Interviewer: The target is an oligopeptide transport system ATP-binding protein from Candidatus Kryptonia: MEKIRVRNLKKYFKVGGGLIKAVDGVDFSINEGEVYALVGESGSGKSTLGKLILKLIEPDEGEIFFNGINITRFSKEQMRPLRRKMQMIFQDPFTTFNPIYKIGNQIFESVKFHKVVEHSFVEDYVVQLMRFVALHPDILKKYPSQLSGGQLQRCAIVRAISLKPEFLICDEIVSALDVSIQVQIIELLKALKSELNLTVLFITHDIGVARRIADKVFVMRAGKIVESGIIEKIFYNPEHEYTKRLISSVLSIKTQGEN

The starting design is a 92-residue minibinder: GRTKEERNHLFEEALKVLEKEMEKVEAEIERIFKKNGGKITDKEIENVVKKAVKKVAKKYENYEEAEQIYEVLLSNALFKAYFFVSKLKEQQ

Folding the sequences together gives this model.
């Protein structure tokens, strides 16, 4: 079953008298329960495409379908019940938490508002999720300024998954982290995807990272999808020259060690 | 030292070694859960997990990345153990 379908989607921006075609006619679908990566260099249109799919920004042309329903022209009121089902985790979590409230208050209020669990169980439910991301529950009593970027990113993951979403976009959520933390987050997301049967779009500039988590990949350049397919096929047998260049920056010791 | 790709490979190899031990971790957790009448504390879960993680981590104690390997192993083992306990509680 297709969770997401996009048809001839376009988004243009006017900048300094010129026109940036951030997304310039893309077509694809994302199947339920699979992890797709969206890979490309900075400026390829990846983040803009992610925001378009969730209707965080409006397309100039084309169509967006969620669970087979055309949501392209949904008003804010029509989108409101879908917000719980479609969540995004951003690269910079400091921009998404309100600095004057404790972490816990922001998460508890969201869970209560969406009636995810009985109100008497909200705190216990969120505490359990904190353990799943390897954070001590006392962090719920802290303000965003008291946390490291990595701790705050894990809190952002808790907030998103606490709503039990059907579709999750992860926008460069590991790119600023050291390798050991990247591995921890990737393994966590794999476990959460399996346990919650999530559908995930994982946006990254690093095809090596994409290979570690994704079933399928879209390669994006200059506002267009230039290649797509099963991650193993794309990684080992790329067809587009841009894709070949992205992969050439990734070295494999396993290949060298076989000789 | 090691490149980013080489460290990724090292962490993945360590996780494969841990996977073999996780069956024993789950069995011990289930044994404690049943012995305690269908409950287990966070401390008990952590103790079982840390014992297994230390056993695997010892194989990497001479590596420059030894501390990071321990942290990767511990994070992975903990959330797998908590998921397993969640499943045990659902079966009651």
């Amino acid at each position: 079953m297709e969770k997401i379908r996009v048809r001839n989607l376009k988004k243009y921006f006017k900048v300094g008298g010129g026109l940036i075609k951030a997304v310039d006619g893309v077509d694809f679908s994302i199947n339920e329960g699979e992890v797709y990566a969206l890979v490309g260099e900075s400026g390829s249109g990846k983040s803009t495409l992610g925001k378009l799919i969730l209707k965080l920004i409006e397309p100039d042309e084309g169509e967006i379908f969620f669970n087979g329903i055309n949501i392209t022209r949904f008003s804010k009121e029509q989108m409101r019940p879908l917000r719980r089902k479609m969540q995004m985790i951003f690269q910079d979590p400091f921009t998404t938490f309100n600095p004057i409230y404790k972490i816990g208050n922001q998460i508890f209020e969201s869970v209560k508002f969406h009636k995810v669990v009985e109100h008497s169980f909200v705190e216990d439910y969120v505490v359990q999720l904190m353990r799943f991301v390897a954070l001590h529950p006392d962090i719920l009593k802290k303000y965003p300024s008291q946390l490291s970027g990595g701790q705050l990113q894990r809190c952002a993951i808790v907030r998103a998954i606490s709503l039990k979403p059907e579709f999750l976009i992860c926008d460069e959520i590991v790119s600023a982290l050291d390798v050991s933390i990247q591995v921890q987050i990737i393994e966590l997301l794999k476990a959460l995807k399996s346990e919650l049967n999530l559908t995930v779009l994982f946006i990254t500039h690093d095809i090596g990272v994409a290979r570690r988590i994704a079933d399928k990949v879209f390669v994006m350049r200059a506002g267009k999808i230039v290649e797509s397919g099963i991650i193993e096929k794309i990684f080992y047998n790329p067809e587009h020259e841009y894709t070949k260049r992205l992969i050439s920056s990734v070295l494999s010791i396993k290949t060298q060690g076989e000789n | 030292g090691r490149t980013k790709e080489e460290r990724n490979h090292l962490f993945e190899e360590a996780l494969k070694v841990l996977e073999k031990e996780m069956e024993k971790v789950e069995a011990e957790i289930e044994r404690i859960f049943k012995k305690n009448g269908g409950k287990i504390t966070d401390k008990e879960i952590e103790n079982v997990v840390k014992k297994a993680v230390k056993k695997v981590a010892k194989k990497y104690e001479n590596y420059e990345e030894a501390e990071q390997i321990y942290e990767v192993l511990l994070s992975n083992a903990l959330f797998k153990a908590y998921f397993f306990v969640s499943k045990l509680k659902e079966q009651q």

How does it sit?

Designer: Mainly on its first and third helices. Binder F11 and V72 cover the target around S180 and V183, while F79, Y82 and F83 meet a surface that includes target F132, L188 and A191. Binder K4, E12, D42 and K87 form salt bridges with target D206, R212, R131 and E195, respectively. All structures and binding effects here are computed, not measured. Each candidate alters the parent sequence, meaning the best design so far.

Interviewer: What does S75→D do in the binder's third helix?

Designer: It ranks worse than the parent sequence. Serine rests against target Q184, and aspartate keeps that contact while adding a salt bridge to target R154. The new pair may not repay the cost of stripping water from a carboxylate.

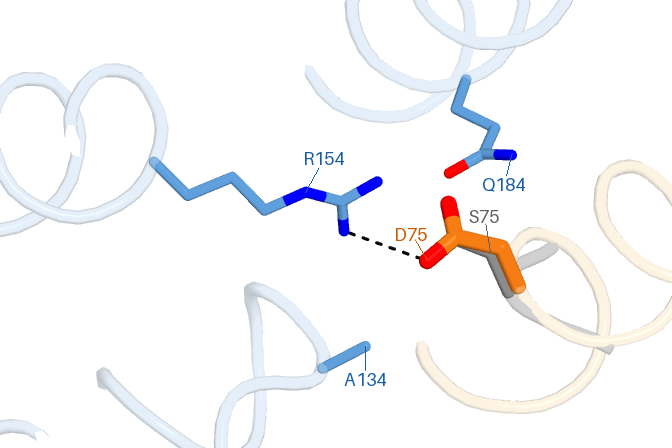
S75→D near target A134, R154 and Q184, with the old side chain gray, the new one orange and target residues blue. In every panel, a dashed line is a polar contact in that particular model; the text counts only contacts that most of the models share.

Interviewer: And the neutral version, S75→N?

Designer: That also scores below the parent sequence. Asparagine still touches target Q184, so charge alone cannot explain both results. The site probably suits a small side chain, and serine stays.

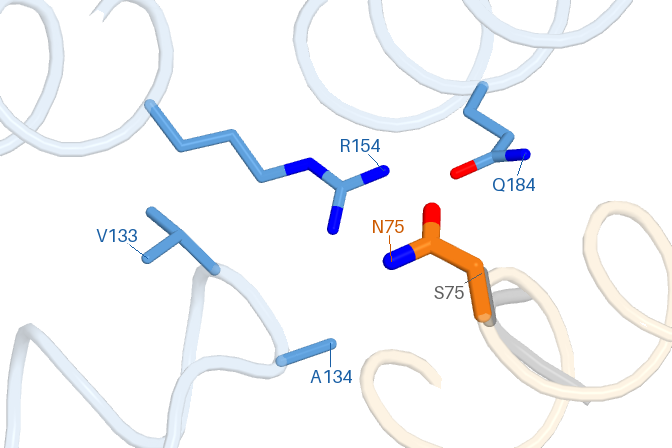
S75→N beside target V133, A134, R154 and Q184.

Interviewer: What about K4→V, in the first helix?

Designer: The modelled interaction gets far weaker. Lysine lays its hydrocarbon stem against target V179 and pairs its charged tip with target D206. Valine has neither the reach nor the charge, a likely cause, though this candidate cannot be placed reliably on the target.

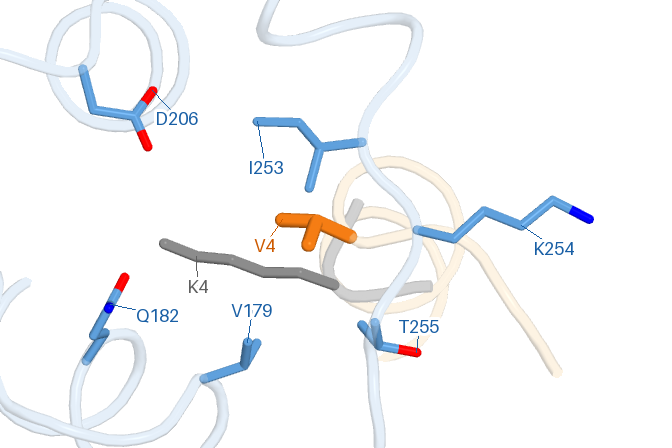
K4→V with target V179, Q182, D206 and K254.

Interviewer: How does F79→R fare, in the third helix?

Designer: It ranks about level, so the parent sequence is unchanged. Phenylalanine lies against target E187, L188 and A191. Arginine keeps the latter two, perhaps through its long stem, while binder K87 loses its bridge to target E195. An aromatic ring seems dispensable here.

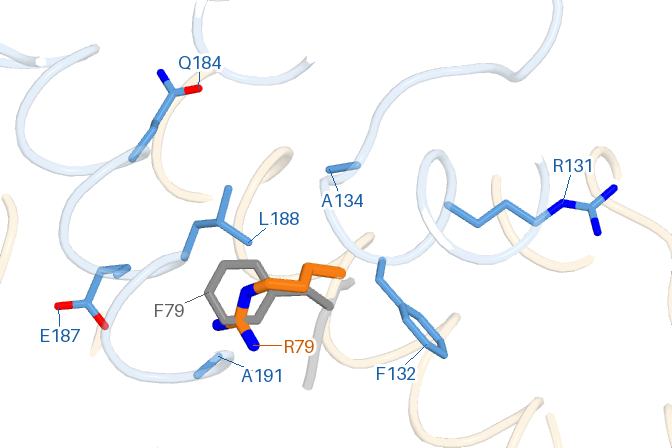
F79→R among target F132, E187, L188 and A191.

Interviewer: And Q68→R, earlier in that helix?

Designer: It scores far below the parent sequence. Glutamine sits against target S180, whereas the arginine candidate has no dependable docked arrangement. Extra length or positive charge could be responsible.

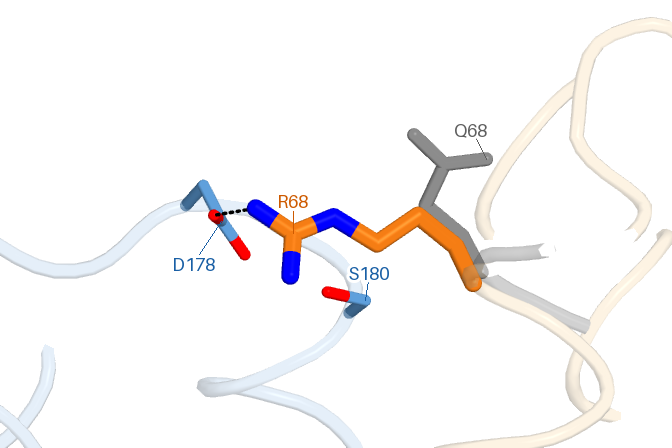
Q68→R near target D178 and S180.

Interviewer: What happens with the opposite charge, Q68→D?

Designer: This one ranks worse. Aspartate still meets target S180, while binder F79 trades target E187 for L192. Those contacts offer no clear explanation, but both swaps together suggest that neutral glutamine suits this spot better than either charge.

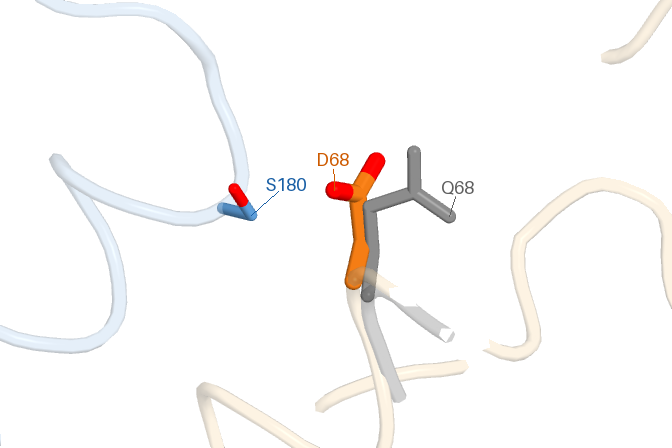
Q68→D beside target S180.

Interviewer: What does aspartate do further along, as F79→D?

Designer: The modelled interaction becomes much weaker, and the binder's placement is uncertain. A short carboxylate would sit by hydrophobic target L188 and A191 and acidic E187, where the ring was. Poor hydration and charge repulsion are plausible costs.

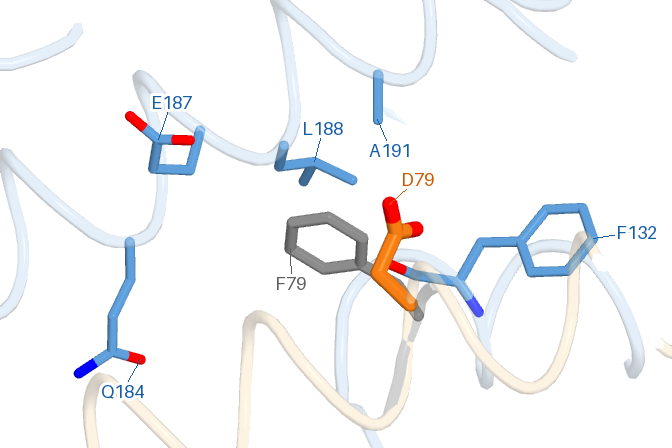
F79→D laid onto the parent sequence's pose, with target F132, E187, L188 and A191.

Interviewer: Back in the first helix, how about K4→I?

Designer: It ranks far worse, with no trustworthy bound structure. Isoleucine offers target V179 more hydrocarbon than valine does, but it cannot pair with target D206 either. Both results point to lysine's reach and charge.

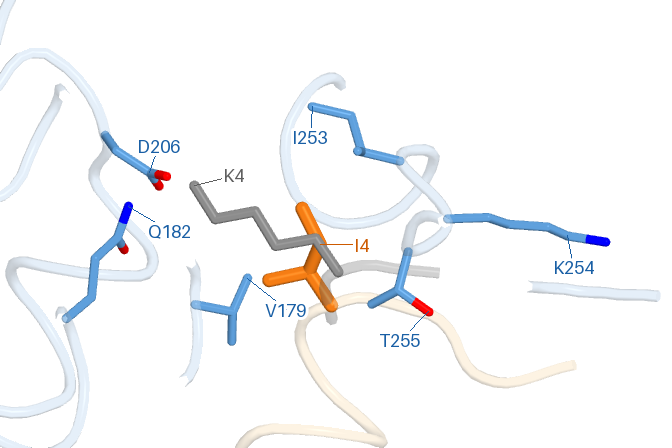
K4→I with target V179, Q182, D206 and I253.

Interviewer: And Y82→R, in the third helix?

Designer: That candidate scores far below the parent sequence. Tyrosine lies against target R131 and F132. Arginine would remove the ring and bring positive charge beside R131, though the resulting complex is too uncertain to confirm this.

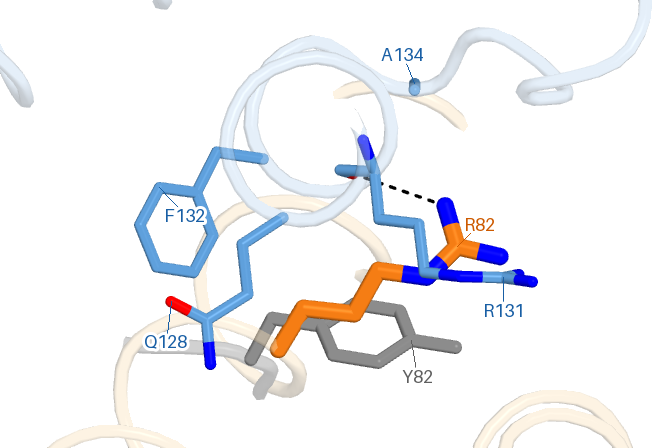
Y82→R near target Q128, R131, F132 and A134.

Interviewer: What comes of F11→S, in the first helix?

Designer: A much weaker modelled interaction. Phenylalanine covers target V179, S180 and V183, and with serine no convincing placement emerges. A small polar group presumably leaves those valines uncovered.

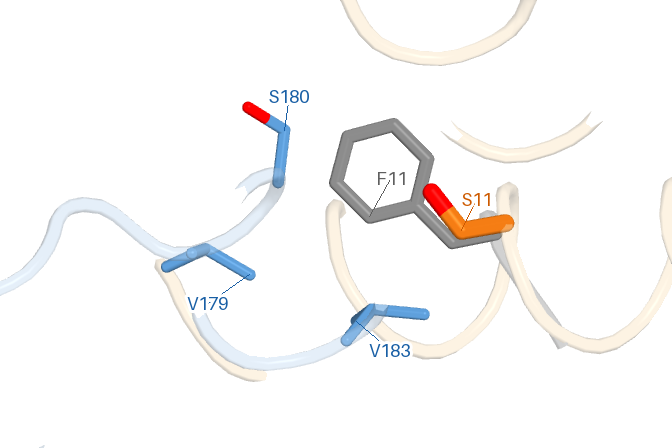
F11→S laid onto the parent sequence's pose, with target V179, S180 and V183.

Interviewer: How does H9→D do, in the same helix?

Designer: It ranks far better and becomes the parent sequence. Histidine has no consistent target contact, but aspartate forms salt bridges with target R211 and R212. Binder E5 also gains bridges to both, despite coming close to the like charge of target D206. An acidic cluster facing these arginines probably explains the gain.

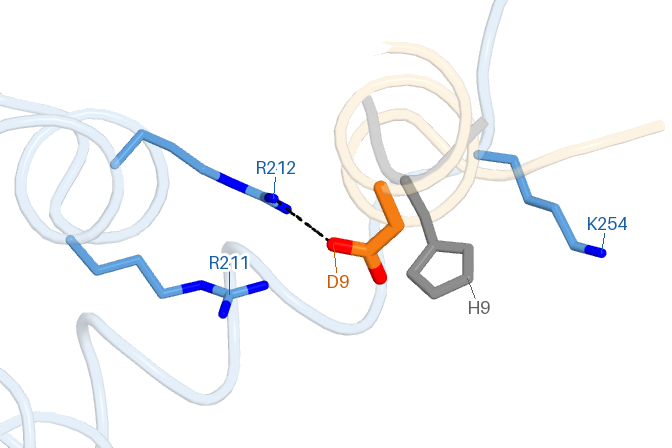
H9→D with target R211, R212 and K254.

Interviewer: With D9 carried forward, what does K87→L do?

Designer: It scores far below the new parent sequence. Lysine, late in the third helix, pairs with target E195, while leucine finds no lasting partner. Nearby packing shifts too: binder F83 loses target L192, F79 trades target E187 for L192, and L78 gains target A134. The salt bridge may hold this end of the helix in position.

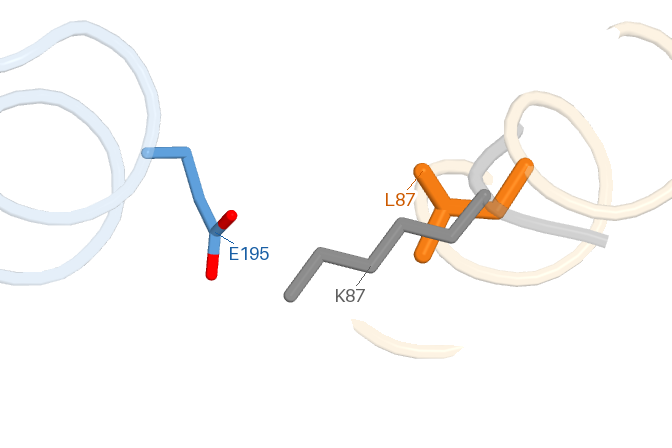
K87→L beside target E195.

Interviewer: And R7→Y, in the first helix?

Designer: The modelled interaction gets far weaker. Arginine only grazes target V179. Tyrosine settles against it, but binder K4 loses its own contact there. Binder E5 also moves away from target D206, and F79 shifts from target E187 to L192. The ring may displace a more useful contact, so arginine stays.

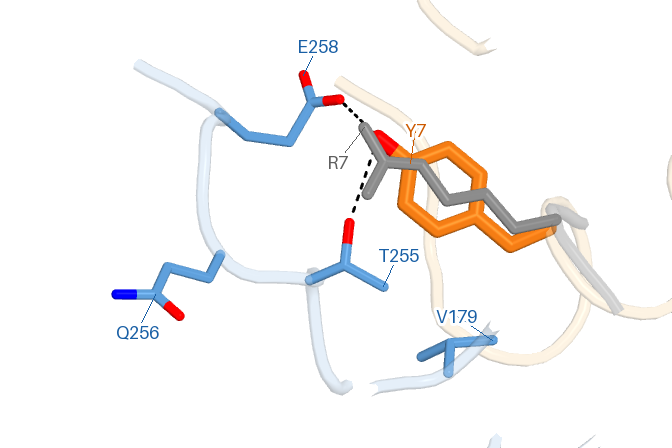
R7→Y near target V179, T255, Q256 and E258.

Interviewer: What about F79→T?

Designer: It scores above the parent sequence and is kept. In place of the ring's contacts with target E187, L188 and A191, threonine touches target F132 and hydrogen-bonds to its backbone. Binder L78 now reaches target A134, and binder S86 hydrogen-bonds to target Q128. A small, neutral hydroxyl-bearing side chain may let the third helix settle toward F132 without aspartate's charge penalty.

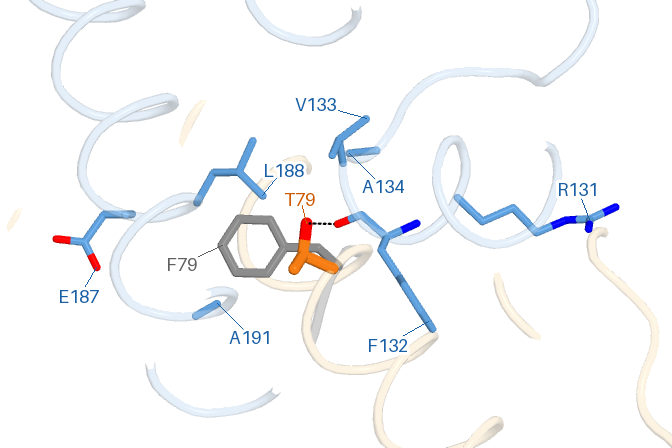
F79→T among target F132, A134, E187, L188 and A191.

Interviewer: Which design ranks best overall?

Designer: The one carrying H9→D + F79→T, which ranks far better than the start and has a confidently predicted interface: GRTKEERNDLFEEALKVLEKEMEKVEAEIERIFKKNGGKITDKEIENVVKKAVKKVAKKYENYEEAEQIYEVLLSNALTKAYFFVSKLKEQQ

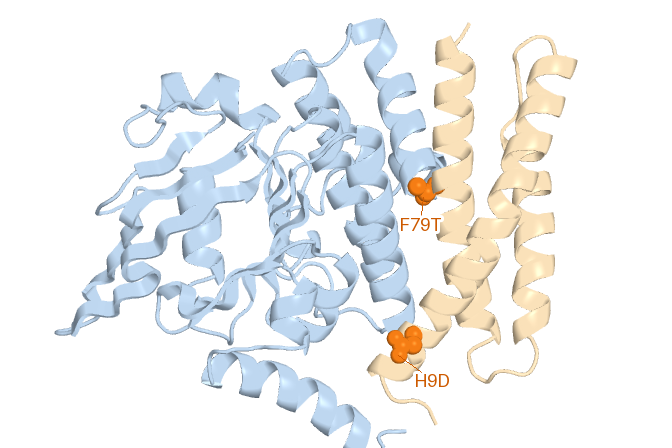
The final complex, with the target pale blue, the binder pale orange and the side chains from H9→D + F79→T as orange spheres.

Interviewer: What does this target want from a binder?

Designer: The predictions favor hydrophobic packing flanked by matched charges. On the binder's first helix, that means a large hydrophobic residue at 11 over target V179 and V183, lysine at 4 for target D206, and acidic residues at 5, 9 and 12 facing the target's R211 and R212 patch.

On the third helix, they favor neutral glutamine at 68, small serine at 75, threonine at 79 for the backbone of target F132, an aromatic ring at 82 and lysine at 87 for target E195. Binder D42, V72 and F83 also sit in the interface, though no swap tests them, or E5 and E12.

The predictions discourage hydrophobic replacements for those two lysines, a small polar residue at 11, charge at 68, aspartate or asparagine at 75, aspartate at 79, arginine at 82 and tyrosine at 7. An added contact, as at 7 or 75, can still come with a weaker modelled interaction.